Computed effects of paired substitutions in an antibody Fv against a Rid family hydrolase

Heavy and light chains of the starting design: VH: QVQLEQSGAEVKKPGSSVKVSCKASGPSFTSGFTSWVRQAPGQGLEWMGRINFYNGKANYAQKFQGRVTFTADKSTATSYMELRSLKSEDTAVYYCARESVKIHEIGMDVWGLGTTVTVSS VL: DIVMTQSPLSLPVIPGEPASISCRSSQSLYGGRGVYLLDWYLQKPGQSPQLLIYLASNRASGVPDRFSGSGSGTDFTLTISRVEAEDVGVYYCLQILSKSSRTFGGGTKLEIK

Target, a Rid family hydrolase from Roseovarius: MTRPENVNARYAQVLRHEGLIFVAGQVSKDLSRGFADQAHDVMRAVDDCLAQAGGSGGRLLSVTVYLRDVEDVPHLNEVWDRWLSGRSRPVRTLVSAKLWHPDCRIEASAVGVA

Predicted complex (target, then binder):
Amino acid sequence: MTRPENVNARYAQVLRHEGLIFVAGQVSKDLSRGFADQAHDVMRAVDDCLAQAGGSGGRLLSVTVYLRDVEDVPHLNEVWDRWLSGRSRPVRTLVSAKLWHPDCRIEASAVGVA
Amino acid sequence: QVQLEQSGAEVKKPGSSVKVSCKASGPSFTSGFTSWVRQAPGQGLEWMGRINFYNGKANYAQKFQGRVTFTADKSTATSYMELRSLKSEDTAVYYCARESVKIHEIGMDVWGLGTTVTVSS
Amino acid sequence: DIVMTQSPLSLPVIPGEPASISCRSSQSLYGGRGVYLLDWYLQKPGQSPQLLIYLASNRASGVPDRFSGSGSGTDFTLTISRVEAEDVGVYYCLQILSKSSRTFGGGTKLEIK
């Protein structure tokens, strides 16, 4: 594991319990990229966690999205719509927040089902 | 391996400008930031700001806001720092550094050798 | 602006002995997710600076494991478990709390006694 949370193991990245998959907050691996690239990287990381827990492209139930800047919502929605094309839509919470690094523009956590 | 090659030493008069170049070679040289740091003789390090090499957007330390401009030219893999209205207090070694913000590689991890700028009348 | 205060200013050390360098910030450097936004650099005599520690406690690539970083909030420490002759130089901490406001500490000169 090459992610910071693996070095500081205070919490699990993904847990599966009775068919539910809980995905910890995911962030982009390269914070120098623009918002859309960071968002795409975050959404791919969520999918990777779902696959790791036994549900490749599995059904998302809930996604909580944290944005550094609320002005990025239109760009989020463009990436979001492409990501979920042909898939059922989860419930979504979207808030602004101070994220872990000043160049981090987006973080997302999720709950899915296998 | 990323390497940073800086332009040569310069002697300038007060009131003039200086432009220092920083050419990157090696893979992935257009990602991340180029940071600029200076060091006056016998003094510590002073962060001047950085430019996002990917999109050309810059952030300047407040002390230099309005006096310094960073640019980047992707076609030549070169970043530039221009400091205007030079004073004797601007005499320093000016470093460029590649700043990574990849999740497992944070910081100014590759540095140029520095460019000495001397401001004297 | 965030003030960064390093101590000691000068640190003479006998090779093989441990060394500790302190860095204190005027405000918390907590970034979230257990991360503190502070890096450590070494400038050896006549050389450009080099990254030692990022995000308070992570060794940069190629940095020997005798170097470690610790601390939280406003108080941070760089520790060298066994000083070697090649470790001489000036050590700087750097706060990276925002993309437009970054401050180096004043430096700590490590010397062989």

The binder is an antibody Fv, numbered sequentially along each chain. All complexes here are modelled, and every outcome is a computed estimate, not a measurement. The site lies mainly on target loops: the N-terminal stretch through Y11, the segment from G25 to R33, and the segment from K98 to D103, with strand residue E107 nearby. It mixes charged residues (R10, D30, R68, D103) with hydrophobic ones (L31, W100, P102). In the starting model, heavy R50 forms a salt bridge with target D103, heavy V101 and I103 pair backbone to backbone with target L31 and K29, and light R33 forms a salt bridge with target E107. Two binder residues sit near like charges: heavy E99 by target D103, and light K99 by target R68. The starting design is the first template.

1. Note on heavy G32L + heavy R50K: predicted binding goes down, by a large margin, and the template stays. In the template, heavy G32 lies lightly against target S32, while heavy R50 holds its salt bridge with target D103. The mutant's placement is too uncertain to read new contacts, so the model offers no structural reason, and the two substitutions cannot be separated.

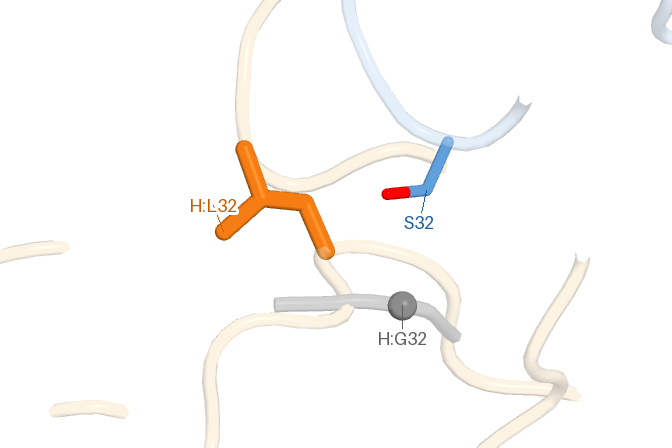
Heavy G32L beside target S32, with the old side chain in gray, the new one in orange and the target residue in blue. Only one of the repeated predictions is pictured each time, with dashes for its possible hydrogen bonds; some don't hold up in repeat predictions, and the text doesn't count them.

2. Engagement of the target by the heavy F33Y + light G31F mutant is predicted to persist essentially unchanged, and the template is kept. Heavy F33 packs against target S32 and D103; Y33 keeps S32 and hydrogen-bonds to D103. Light G31 makes only slight contact with target L99 and W100, whereas F31 packs over W100, H101 and P102, and its backbone hydrogen-bonds to K98. Light R33 shifts its packing from W100 to L99. The contacts do not explain why these additions bring no predicted gain.

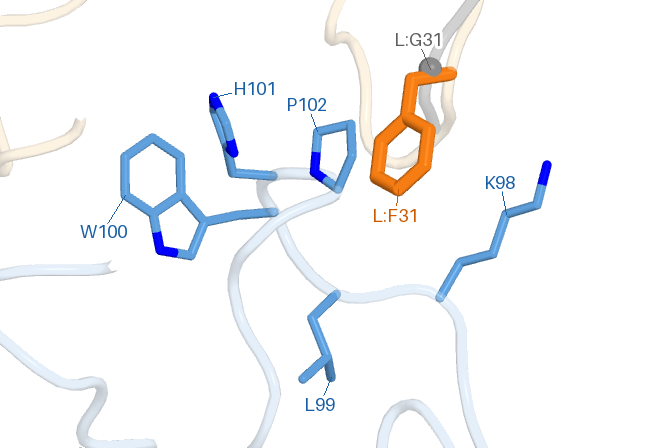
Light G31F, with the old binder laid onto the new pose, near target K98, L99, W100, H101 and P102.

3. The heavy R50K + light K99Y mutant is built from the same template. Toward the target, it is predicted to be much the weaker binder, and it is set aside. Heavy R50 pairs with target D103 in the template, and light K99 sits near the like-charged R68. Once again the mutant has no reliable placement, so its contacts cannot show which substitution is responsible.

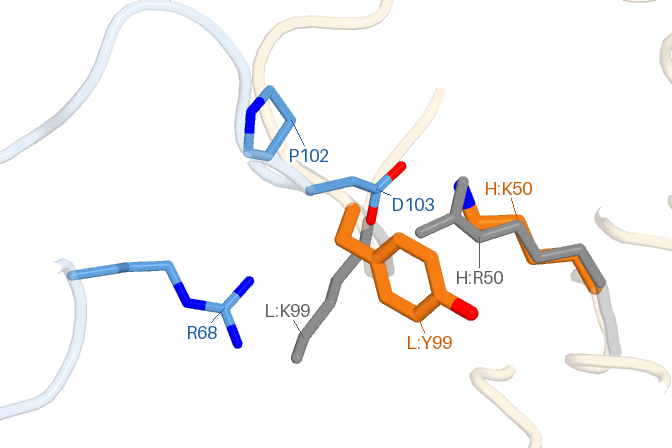
Light K99Y and heavy R50K, laid onto the earlier design's pose, near target R68, P102 and D103.

4. Note on heavy I103Q + light K99D: predicted binding stays put, and the template stands. Heavy I103 packs against target P4, K29 and W100; Q103 keeps the backbone pairing with K29 but loses P4 and W100, while heavy I106 now reaches W100. Light D99 gains a salt bridge with target R68 but comes close to the like-charged D103. These gains and losses may cancel, though the pair does not show each substitution's share.

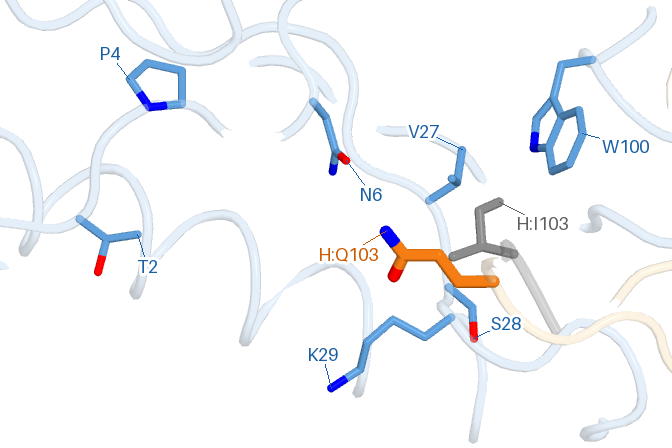
Heavy I103Q near target T2, P4, N6, V27, S28, K29 and W100.

5. Engagement of the target by the heavy R50K + light R33D mutant is predicted to wane, so the template is retained. Here heavy K50 preserves the salt bridge with target D103. Light R33 in the template bridges to target E107, packs on W100 and hydrogen-bonds to Y11. D33 keeps the Y11 bond and gains a salt bridge with R3, but gives up E107 and W100. A likely contributor is the reversed charge, since an acid cannot pair with E107.

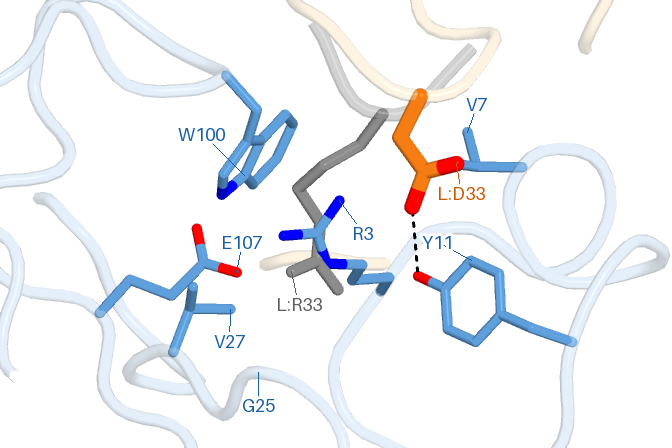
Light R33D near target R3, V7, Y11, G25, V27, W100 and E107.

6. The heavy K102R + light G34S mutant is built from the unchanged template. Toward the target, it is predicted to be neither stronger nor weaker, and it is not carried forward. Heavy K102 packs along target D30, and R102 does the same while adding a salt bridge. Light G34 has no lasting contact; S34 hydrogen-bonds to target R10. One plausible reason for the small effect is that lysine already places a positive charge beside D30.

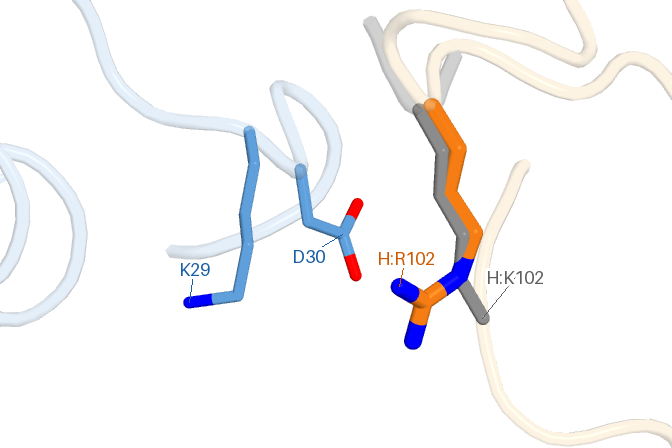
Heavy K102R near target K29 and D30.

7. Note on heavy V101S + light G32V: predicted binding goes down, and the template remains. Heavy S101 keeps both the backbone pairing with target L31 and the packing on L31 and S32. Light V32 packs on target L99 and W100, where glycine made only passing contact, but light R33 loses W100 as heavy I106 gains it. Serine's smaller, more polar side chain may suit L31 less well than valine, although light G32V could also contribute.

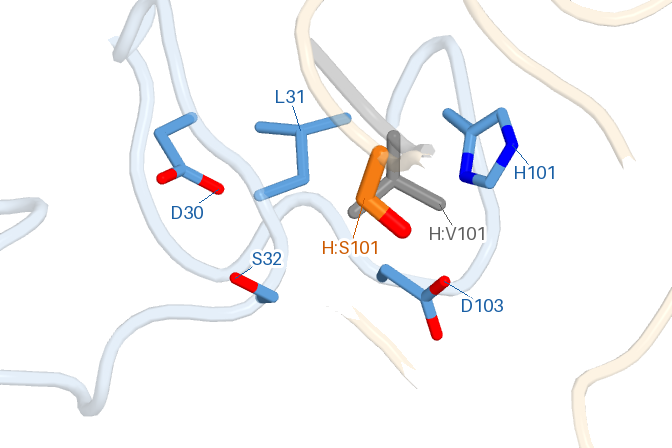
Heavy V101S near target D30, L31, S32, H101 and D103.

8. Engagement of the target by the heavy F33Y + heavy H104M mutant is predicted to weaken, leaving the template in place. Heavy Y33 packs on target S32 and D103 just as phenylalanine does. Heavy H104 packs on target T2 and P4 and hydrogen-bonds to the T2 backbone; M104 holds no stable contact. New packing appears elsewhere, including heavy I106 on W100. The lost polar contact at T2 may outweigh it.

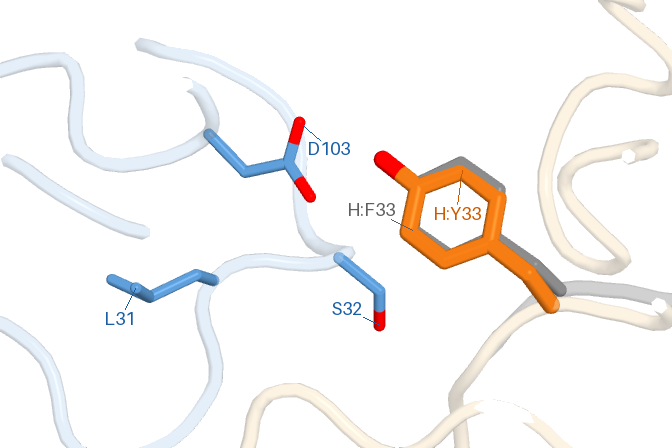
Heavy F33Y near target L31, S32 and D103.

9. The light I96Y + light K99T mutant is built from the starting design, still the template. Toward the target, it is predicted to be the stronger binder, and both substitutions are carried forward. Light Y96 grazes target H101 and P102 much as isoleucine does. Light K99 sits near target R68, while T99 packs on P102 instead. Relief from the like charge is a reasonable explanation, but the two substitutions are not tested apart.

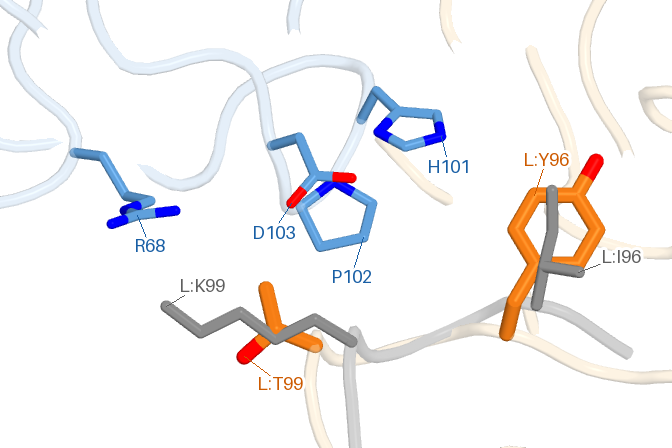
Light K99T and light I96Y near target R68, H101, P102 and D103.

10. Note on heavy S31D + heavy Y54G: predicted binding stays put, so the new template is kept. Heavy S31 lies lightly against target S32; D31 comes near the like-charged D30. Heavy Y54 packs on and hydrogen-bonds to target R33, and G54 loses all of this. Both changes look unfavorable on paper, and the contacts do not explain the steady result.

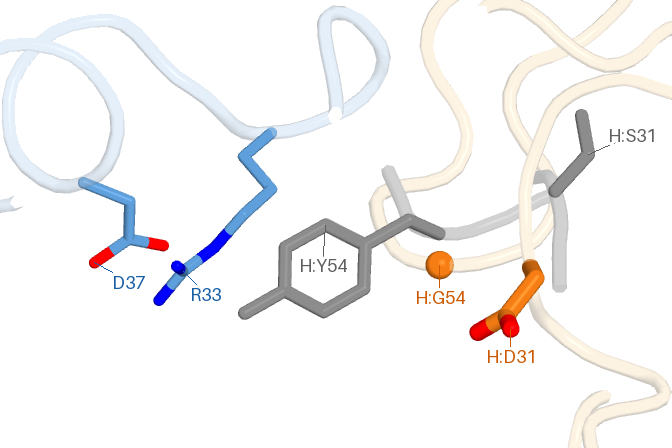
Heavy Y54G and heavy S31D near target R33 and D37.

11. Engagement of the target by the heavy I106S + light T99N mutant is predicted to drop sharply, and the template holds. Heavy I106 lightly touches target W100 and H101; S106 touches only H101, and heavy I103 loses its packing on W100. Light T99 packs on target P102, whereas N99 makes only faint contact with R68, P102 and D103. Reduced hydrophobic cover over W100 may contribute, with the share of each substitution unresolved.

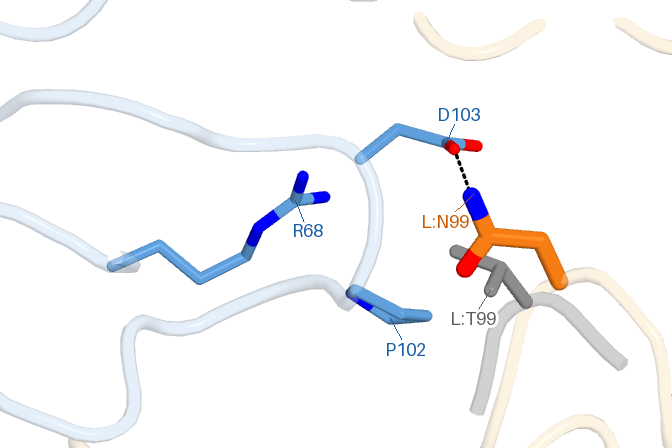
Light T99N near target R68, P102 and D103.

12. The heavy D109N + light G34D mutant is built from the trial 9 template. Toward the target, it is predicted to be the stronger binder, and both substitutions are carried forward. Heavy residue 109 has no lasting target contact before or after. Light G34 has none either, but D34 packs on target R10 and forms a salt bridge with it. That opposite-charge pairing is the likelier source of the gain, though heavy D109N is not excluded.

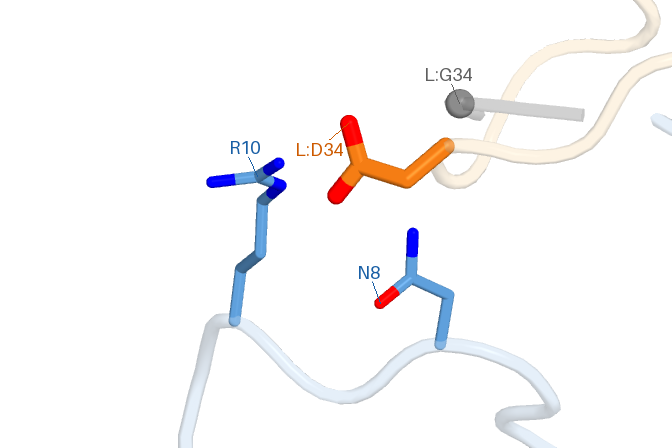
Light G34D near target N8 and R10.

13. Note on heavy H104M + light T99I: predicted binding goes down, and the template stays. In this template heavy H104 only grazes target R3, while M104 packs on R3 and E5. Light I99 packs on target P102 as threonine does. Heavy S31 loses a hydrogen bond to D30, which may contribute, but the local contacts at the substituted positions do not account for the decline.

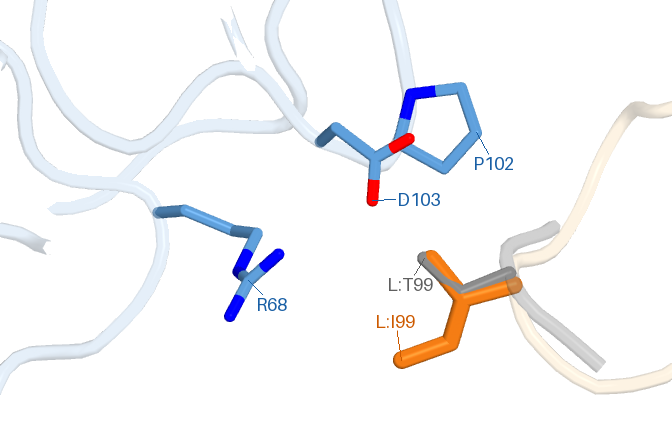
Light T99I near target R68, P102 and D103.

14. Engagement of the target by the heavy I103L + light D34M mutant is predicted to diminish, and the template is unchanged. Heavy L103 keeps the backbone pairing with target K29 and the packing on W100 but loses P4. Light D34 bridges to target R10; M34 only brushes it. An uncharged methionine cannot replace that salt bridge, a probable part of the loss, while heavy I103L may add to it.

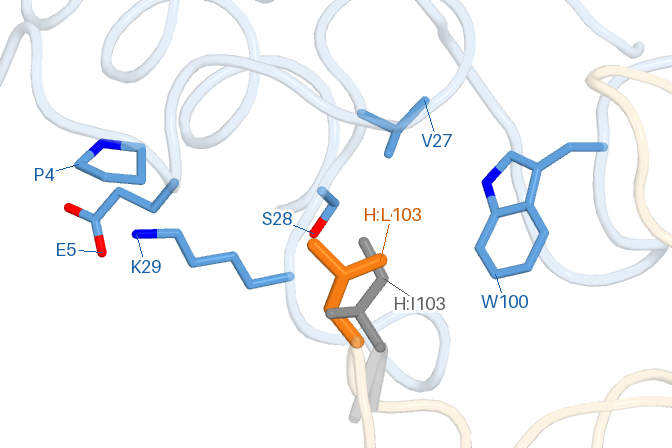
Heavy I103L near target P4, E5, V27, S28, K29 and W100.

The overall best is the mutant from trial 12, which carries light I96Y, light K99T, light G34D and heavy D109N. It is predicted to bind far better than the starting design, although its modelled interface earns only moderate confidence.

Heavy and light chains of the final design: VH: QVQLEQSGAEVKKPGSSVKVSCKASGPSFTSGFTSWVRQAPGQGLEWMGRINFYNGKANYAQKFQGRVTFTADKSTATSYMELRSLKSEDTAVYYCARESVKIHEIGMNVWGLGTTVTVSS VL: DIVMTQSPLSLPVIPGEPASISCRSSQSLYGGRDVYLLDWYLQKPGQSPQLLIYLASNRASGVPDRFSGSGSGTDFTLTISRVEAEDVGVYYCLQYLSTSSRTFGGGTKLEIK

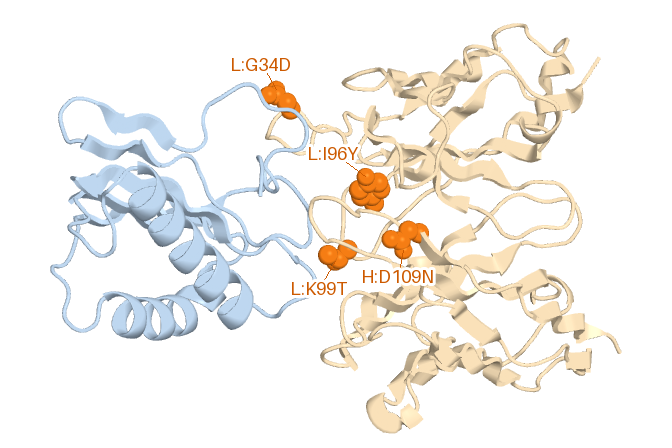
The whole final complex, with the target in pale blue, the binder in pale orange and the side chains that differ from the start as orange spheres.

What this target wants from a binder, as far as the predictions show, is charge matched to charge around a hydrophobic patch. At heavy 50 they favor arginine facing target D103: lysine falls in all three pairings, even where it keeps the salt bridge. Light R33 appears useful beside E107 and W100, and an acid there is disfavored in the one pair tested. At light 34 an acid facing R10 looks best; serine brings no clear change, and methionine accompanies a loss.

Heavy V101, I103 and I106 supply hydrophobic contact around L31, P4 and W100. Serine at 101 or 106 accompanies a loss, while glutamine at 103 is tolerated in its pair. Light 99 favors a small, uncharged threonine beside P102; aspartate replaces lysine without gain, and tyrosine, asparagine and isoleucine all appear in weaker pairs. Heavy H104 is best left alone, since methionine accompanies a loss twice. Heavy 33 seems to accept phenylalanine or tyrosine, and heavy Y54 may be dispensable. Because every trial pairs two substitutions, these remain preferences to test singly, not settled rules.